# Swapping antibody residues against a RAMA domain-containing protein

The target was a RAMA domain-containing protein from Alphaproteobacteria, possibly just one domain of it: MLYSPNRRWRAKVRADGTLITDDFKGSIHQVGAHVQGAPACNGWQFWCVNVEGRLVPIDFLRQKLRAGMN

The starting binder was an antibody Fv: VH: EVQLVESGPALVKPTQTLTLTCSFSGFSLSTTGMGVSWIRQPPGKALEWLALIQYFRGKDYITYSSSLKTRLTISKDTSKSQVVLTMTNMDPVDTATYYCARFYQGRYPGNGYFDLWGRGTLVTVSS VL: QPVLTQPPSASGTPGQRVTISCSGSSSDFADDSVSWYQQVPGTAPKLLIYGNDNRASGVPDRFSGSKSATSASLAISGLQSEDEADYYCAAIGYYSEVTAVFGGGTKLTVL

The target site combined a loop running from Gly37 to Asn42 with the helical residues His29, Gln30 and His34, plus Phe24 in another loop. At the start, the antibody's CDR-H2 covered target Gly37, Ala38 and Pro39, CDR-H3 lay against target Phe24, Ala33 and His34, and CDR-L3 made backbone hydrogen bonds with target Cys41 and Asn42. Numbering is sequential along each chain, with no antibody scheme applied.

All structures here were predicted, and the rankings were computed from their interfaces, not measured. Each trial was made on the incumbent, meaning the best design so far, and its swaps were kept only if it ranked higher.

## Trial 1: light-chain Ser96Asp

Light-chain Ser96Asp ranked about level with the starting design. This CDR-L3 serine only grazed target Ala40, Cys41 and Asn42, and the aspartate did the same. A negative charge seemed to be tolerated here without finding a partner.

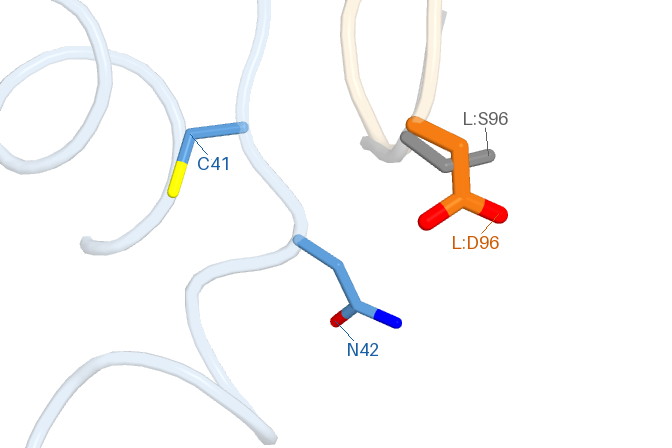
Light-chain Ser96Asp beside target Cys41 and Asn42, with the old side chain gray, the new one orange and target residues blue. Throughout, dashed lines are the polar contacts of just the one model drawn; the description keeps to bonds found in a majority of the models.

## Trial 2: heavy-chain Tyr61Asp / light-chain Tyr94Phe

Pairing heavy-chain Tyr61Asp with light-chain Tyr94Phe left the rank essentially unchanged. The CDR-H2 aspartate still met target Pro39, and the phenylalanine kept the backbone hydrogen bond to target Cys41, which needs no side-chain hydroxyl. Heavy-chain Arg57 gained hydrogen bonds to target His34, with no net benefit.

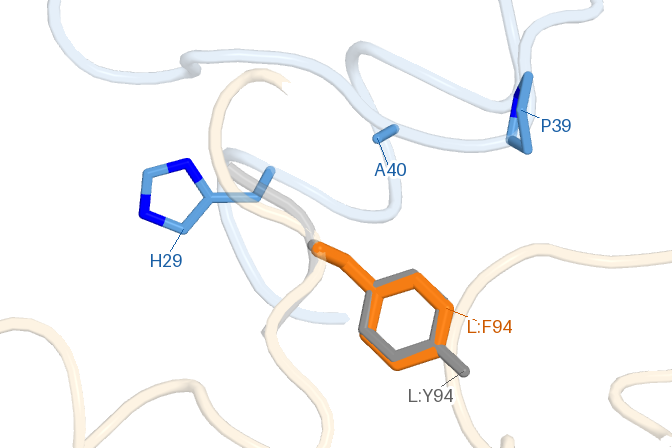
Light-chain Tyr94Phe with target His29, Pro39 and Ala40.

## Trial 3: light-chain Ser27Ala

With light-chain Ser27Ala, the design ranked about the same. Both residues at this CDR-L1 position were only just within reach of target Arg66, so the lost hydroxyl had probably contributed little.

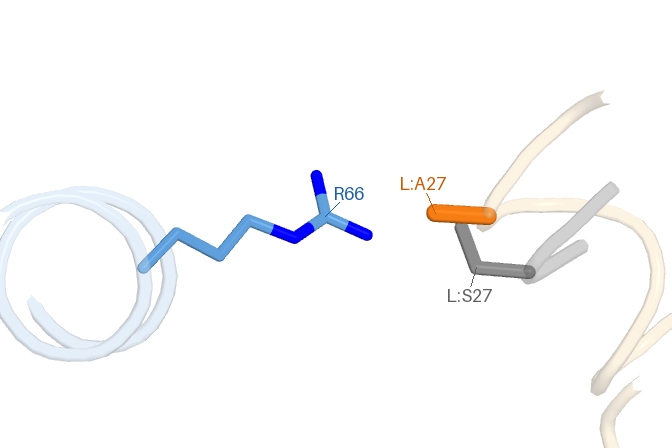
Light-chain Ser27Ala near target Arg66.

## Trial 4: heavy-chain Phe56Ser/Gln105Glu

Heavy-chain Phe56Ser/Gln105Glu ranked lower. The phenylalanine had covered target Gly37, Ala38 and Pro39, while the CDR-H3 glutamine had brushed that proline. The variant could not be placed reliably on the target, leaving its contacts unknown. Losing the ring was a plausible cost, but so was adding a charge beside the loop.

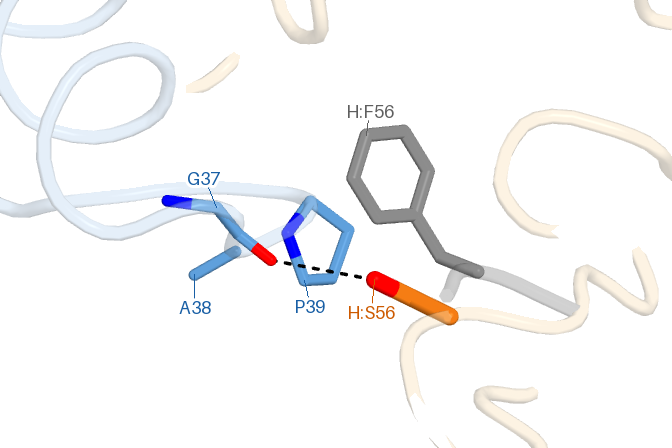
Heavy-chain Phe56Ser with target Gly37, Ala38 and Pro39.

## Trial 5: heavy-chain Tyr108Lys/Asn111Ser / light-chain Val98Ala

Heavy-chain Tyr108Lys/Asn111Ser plus light-chain Val98Ala roughly tied with the incumbent. The lysine gave up the tyrosine's packing against target Phe24 and His34 and merely skimmed target Gln30. The alanine lost target Pro39, and heavy-chain position 111 had no lasting contact either way.

The light chain also lost packing on target His29 and a backbone bond to target Asn42. New heavy-chain contacts with target Ala38 and Pro39 may have compensated.

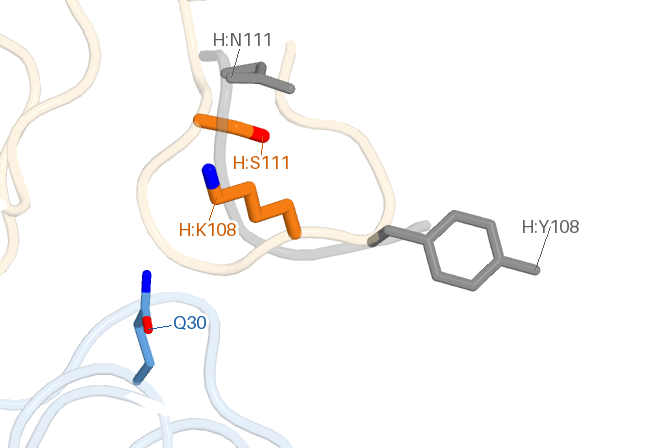
Heavy-chain Tyr108Lys/Asn111Ser near target Gln30, with the old binder laid onto the new pose.

## Trial 6: heavy-chain Phe56Tyr / light-chain Tyr95Lys

Heavy-chain Phe56Tyr with light-chain Tyr95Lys ranked higher and became the incumbent. The new tyrosine covered target Gly37 to Pro39 as the phenylalanine had. The lysine kept the packing on target His29 and lay against target Asn42, despite the like charge of target Arg62 nearby.

Light-chain position 95 lost its backbone bonds to target Cys41 and Asn42, while light-chain Ser96 gained one to that cysteine. A flexible side chain may have let CDR-L3 settle differently, though neither swap was tested alone.

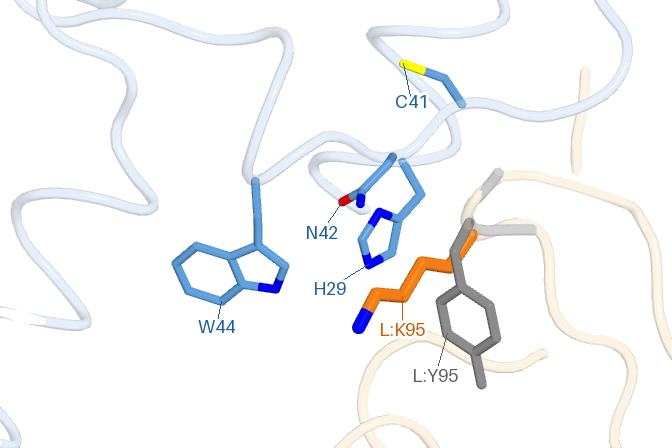
Light-chain Tyr95Lys among target His29, Cys41, Asn42 and Trp44.

## Trial 7: heavy-chain Tyr113Gly

The single swap heavy-chain Tyr113Gly ranked lower than the new incumbent. Neither residue touched the target consistently, yet heavy-chain Tyr108 and Pro109 came away from target His34, and other contacts shifted. Glycine removes bulk and frees the backbone, so the tyrosine had probably supported the shape of CDR-H3.

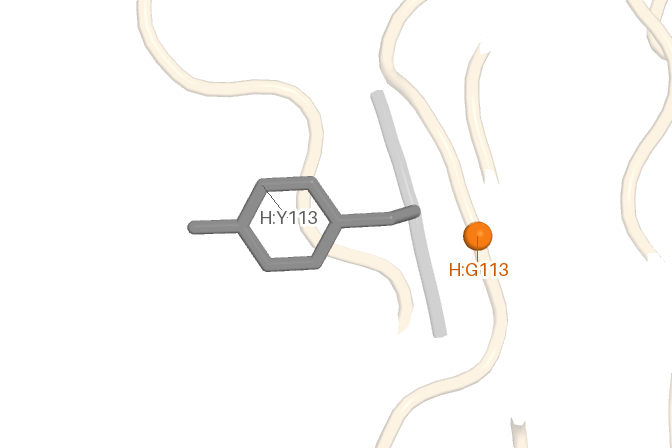
Heavy-chain Tyr113Gly, with no target residue close enough to draw.

## Trial 8: heavy-chain Tyr61Phe / light-chain Tyr94Phe

Removing hydroxyls through heavy-chain Tyr61Phe and light-chain Tyr94Phe gave a lower rank. The former stayed on target Pro39, and the latter retained its packing on target Gln30 and backbone bond to target Cys41.

The losses lay elsewhere, including packing on target His34 and Ser27 and the backbone bond from light-chain Ser96. Light-chain Tyr94Phe had been tolerated in trial 2, which cast some suspicion on the heavy-chain swap, although the background differed.

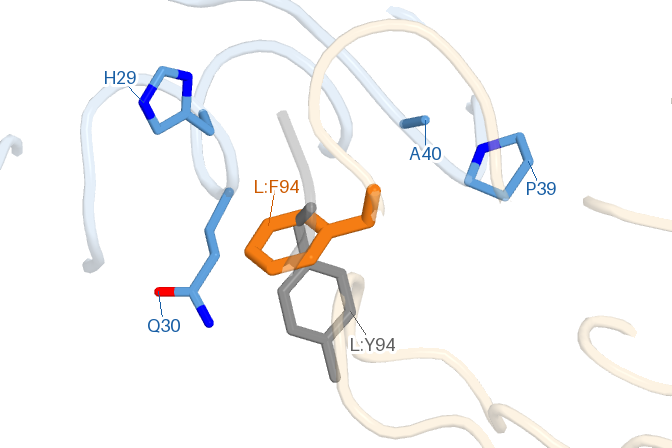
Light-chain Tyr94Phe with target His29, Gln30, Pro39 and Ala40.

## Trial 9: heavy-chain Tyr56Leu/Tyr108Val

The heavy-chain Tyr56Leu/Tyr108Val variant ranked lower. Leucine held target Ala38 and Pro39 but missed Gly37, while valine held target Phe24 but missed His34. Light-chain Ser96 also lost its backbone bond. The smaller aliphatic side chains apparently covered less of the site than the rings had, and either could have been responsible.

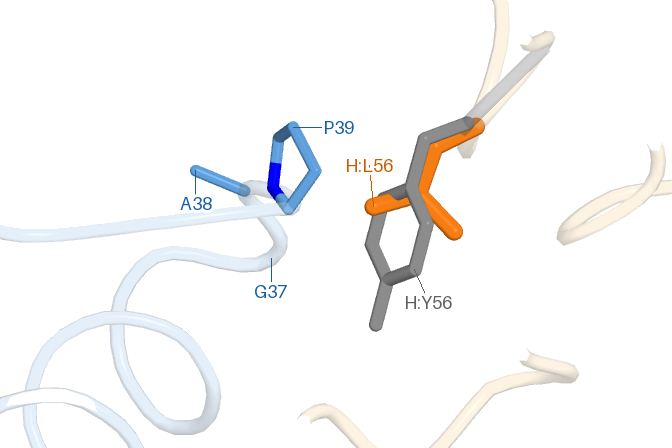
Heavy-chain Tyr56Leu with target Gly37, Ala38 and Pro39.

## Trial 10: heavy-chain Tyr56Phe / light-chain Ser96Asp

The rank hardly moved with heavy-chain Tyr56Phe and light-chain Ser96Asp. Phenylalanine spanned target Gly37 to Pro39 just as tyrosine did, suggesting that the ring mattered more than its hydroxyl. The aspartate exchanged the serine's backbone bond to target Cys41 for packing against target Asn42.

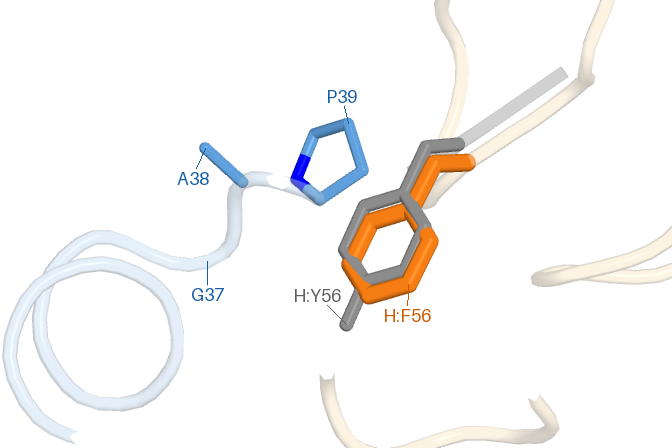
Heavy-chain Tyr56Phe beside target Gly37, Ala38 and Pro39.

## Trial 11: heavy-chain Tyr61Asn/Pro109Tyr

Heavy-chain Tyr61Asn/Pro109Tyr ranked alongside the incumbent. The asparagine preserved contact with target Pro39. The CDR-H3 proline had rested on target Gln30, Ala33 and His34, whereas its replacement only brushed target Phe24, Lys25 and Gln30.

Heavy-chain Tyr108 lost its packing too, but heavy-chain Gln105 engaged target Pro39, and the backbone of heavy-chain Gly110 bonded to target Gln30. CDR-H3 seemed to have found a comparable alternative arrangement.

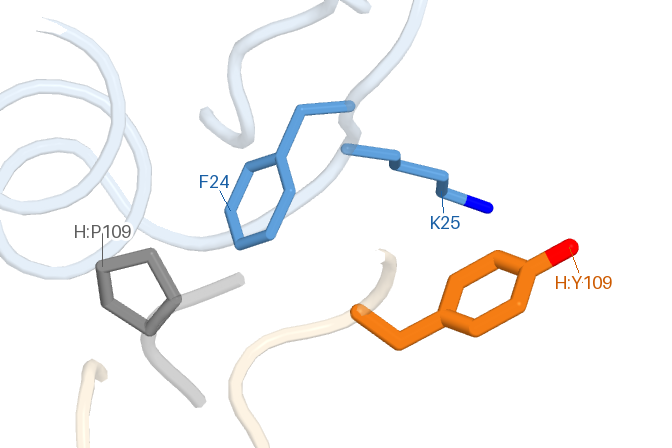
Heavy-chain Pro109Tyr near target Phe24 and Lys25, with the old binder laid onto the new pose.

## Trial 12: heavy-chain Tyr61Phe/Gln105Ile / light-chain Ser96His

Combining heavy-chain Tyr61Phe/Gln105Ile with light-chain Ser96His lowered the rank. The original heavy-chain residues had sat on or beside target Pro39, and the serine had bonded to the backbone of target Cys41. No dependable pose emerged for the variant, so lost polar groups and added bulk beside the loop were only possible explanations.

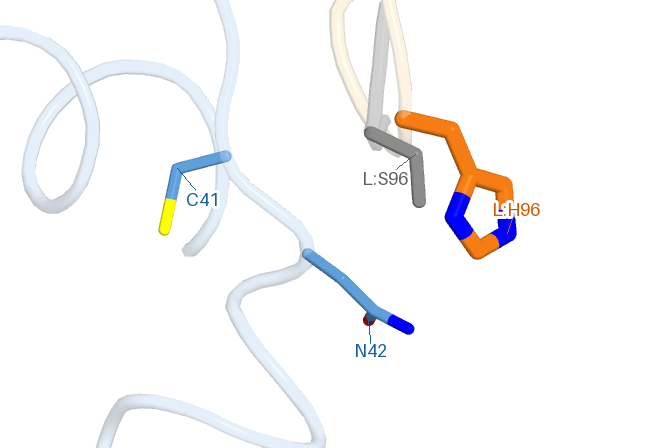
Light-chain Ser96His with target Cys41 and Asn42.

## Trial 13: heavy-chain Gly110Tyr / light-chain Tyr94Ala

Heavy-chain Gly110Tyr together with light-chain Tyr94Ala ranked lower. The added CDR-H3 ring only grazed target Gln30, as the glycine had. The alanine lost both the packing on target Gln30 and the backbone bond to target Cys41, leaving a faint contact with target His29. The ring at light-chain position 94 may have held that backbone in place, although replacing a loop glycine could also have hurt.

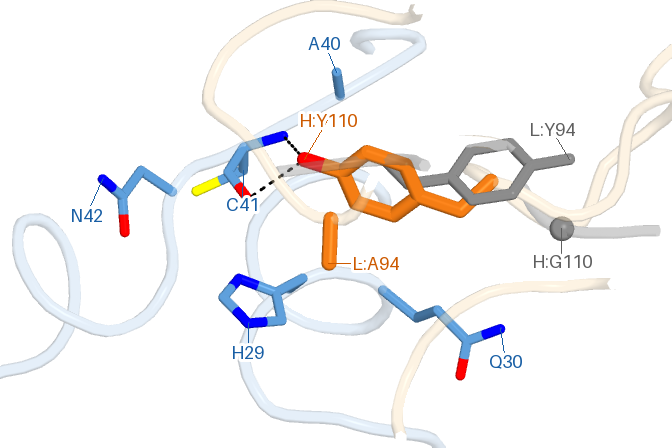
Light-chain Tyr94Ala and heavy-chain Gly110Tyr with target His29, Gln30 and Ala40 to Asn42, the old binder laid onto the new pose.

## Trial 14: heavy-chain Pro109Ile / light-chain Lys95Ser

A lower rank followed heavy-chain Pro109Ile and light-chain Lys95Ser. Isoleucine kept target Ala33 and reached Pro39, but left target Gln30 and His34. Serine kept target His29 without reaching Asn42, and its neighbor, light-chain Ser96, lost the backbone bond to target Cys41. This fitted a need for length at light-chain position 95, without isolating it.

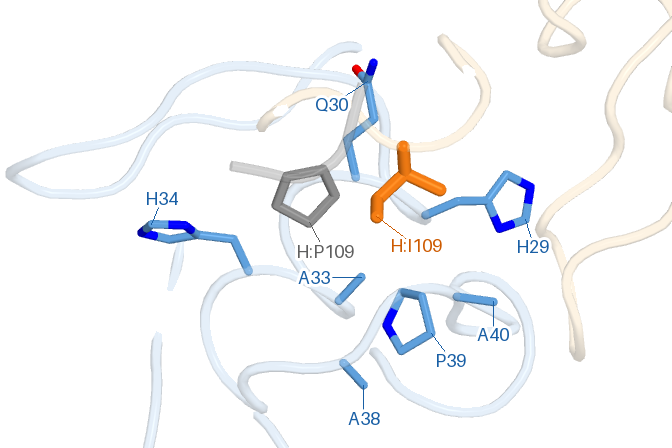
Heavy-chain Pro109Ile with target His29, Gln30, Ala33, His34 and Ala38 to Ala40.

## Trial 15: heavy-chain Pro109Phe / light-chain Glu97Ser

Heavy-chain Pro109Phe with light-chain Glu97Ser ranked higher, and both swaps were carried forward. The phenylalanine traded the proline's packing for a glancing contact with target Phe24. The serine, like the glutamate, scarcely met target Ala40.

The gains were indirect: heavy-chain Gln105 packed against target Pro39 and bonded to its backbone, and heavy-chain Asn111 bonded to target Gln30. Meanwhile heavy-chain Tyr108 lost its packing and light-chain Ser96 its backbone bond. Removing proline may have let CDR-H3 rearrange, but a similar shift had only tied in trial 11, so the asparagine's bond or the removed negative charge may also have mattered.

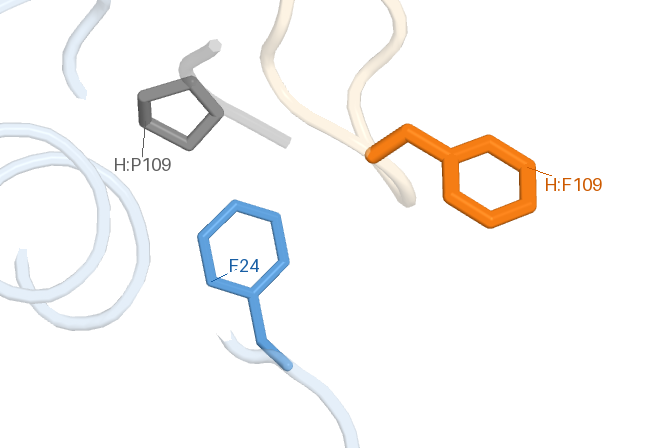
Heavy-chain Pro109Phe near target Phe24, with the old binder laid onto the new pose.

## Trial 16: heavy-chain Tyr61Arg / light-chain Lys95His/Ser96Asp

The design with heavy-chain Tyr61Arg and light-chain Lys95His/Ser96Asp ranked far lower. The tyrosine had lain on target Pro39 and the lysine on target His29 and Asn42, but the new pose was too uncertain to interpret. Since light-chain Ser96Asp had been tolerated before, the arginine and histidine were the likelier causes.

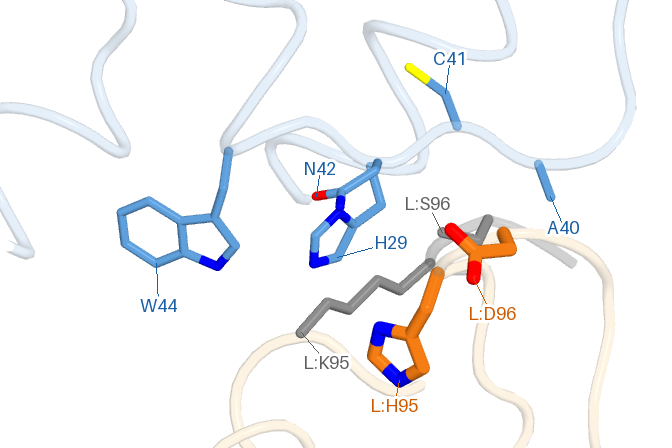
Light-chain Lys95His/Ser96Asp with target His29, Ala40 to Asn42 and Trp44, the variant laid onto the earlier design's pose.

## Trial 17: heavy-chain Tyr108His / light-chain Ala56Pro/Ser96Asp

Heavy-chain Tyr108His plus light-chain Ala56Pro/Ser96Asp ranked higher and replaced the incumbent. The aspartate packed against target Asn42, which the serine had only brushed. The histidine dropped the tyrosine's faint contacts with target Asp23 and Phe24, and light-chain position 56, in CDR-L2, had no stable contact before or after.

The same aspartate packing had brought no net gain in trial 10, so the contacts did not fully explain this result.

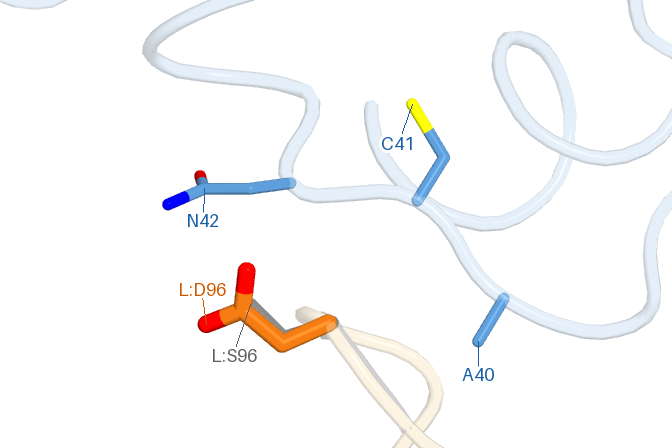
Light-chain Ser96Asp beside target Ala40, Cys41 and Asn42.

## Trial 18: heavy-chain Arg57Met

On its own, heavy-chain Arg57Met ranked higher and was kept. Both side chains rested on target Gly37, and the backbone of heavy-chain Arg107 gained a hydrogen bond to target His34. Methionine offers a long, flexible chain without a charge, which may have suited this uncharged stretch of loop better.

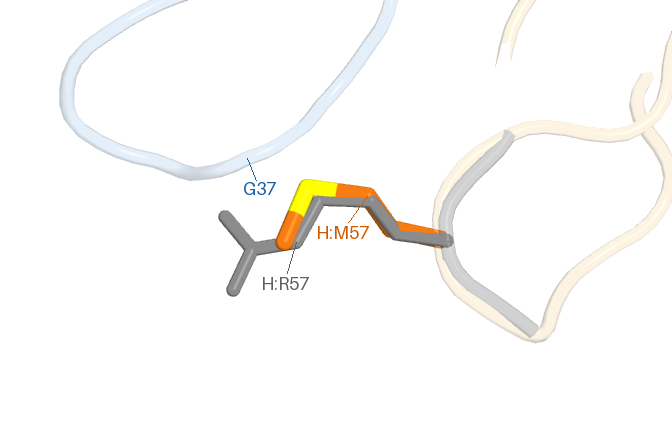
Heavy-chain Arg57Met against target Gly37.

## The final design

The trial 18 design was the overall best and ranked far higher than the start: VH: EVQLVESGPALVKPTQTLTLTCSFSGFSLSTTGMGVSWIRQPPGKALEWLALIQYYMGKDYITYSSSLKTRLTISKDTSKSQVVLTMTNMDPVDTATYYCARFYQGRHFGNGYFDLWGRGTLVTVSS VL: QPVLTQPPSASGTPGQRVTISCSGSSSDFADDSVSWYQQVPGTAPKLLIYGNDNRPSGVPDRFSGSKSATSASLAISGLQSEDEADYYCAAIGYKDSVTAVFGGGTKLTVL

It carried heavy-chain Phe56Tyr/Arg57Met/Tyr108His/Pro109Phe and light-chain Ala56Pro/Tyr95Lys/Ser96Asp/Glu97Ser, and its interface was predicted with confidence.

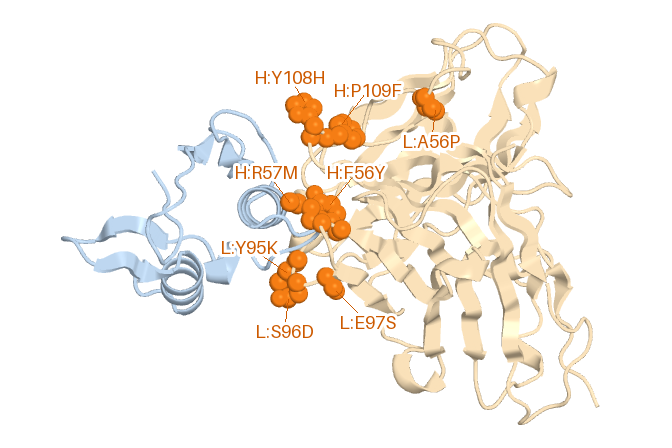
The whole final complex, with the target pale blue, the binder pale orange and side chains that differ from the start as orange spheres.

## What this target wants from a binder

Over target Gly37 to Pro39, the predictions favored an aromatic ring at heavy-chain position 56 and methionine over arginine at heavy-chain 57, the only gain traced to a single swap. Heavy-chain Tyr61 and Gln105 and light-chain Val98 surrounded target Pro39, with the glutamine's amide bonding to its backbone. Small polar residues were tolerated at heavy-chain 61.

Along target His29, Gln30, Cys41 and Asn42, the favored CDR-L3 had an aromatic residue at light-chain 94, a long lysine at 95, and serine or aspartate at 96. Hydrogen bonds to the helical residues completed the modelled interface: light-chain Asp31 to target His29, heavy-chain Asn111 to target Gln30, and the heavy-chain Arg107 backbone to target His34. Packing on target Phe24 appeared dispensable.

The clearest thing to avoid was glycine at heavy-chain 113, even though that position made no steady contact. On the weaker evidence of combined swaps, the predictions also disfavored losing the ring at heavy-chain 56 or light-chain 94, replacing heavy-chain Gln105, putting phenylalanine or arginine at heavy-chain 61, and putting serine or histidine at light-chain 95.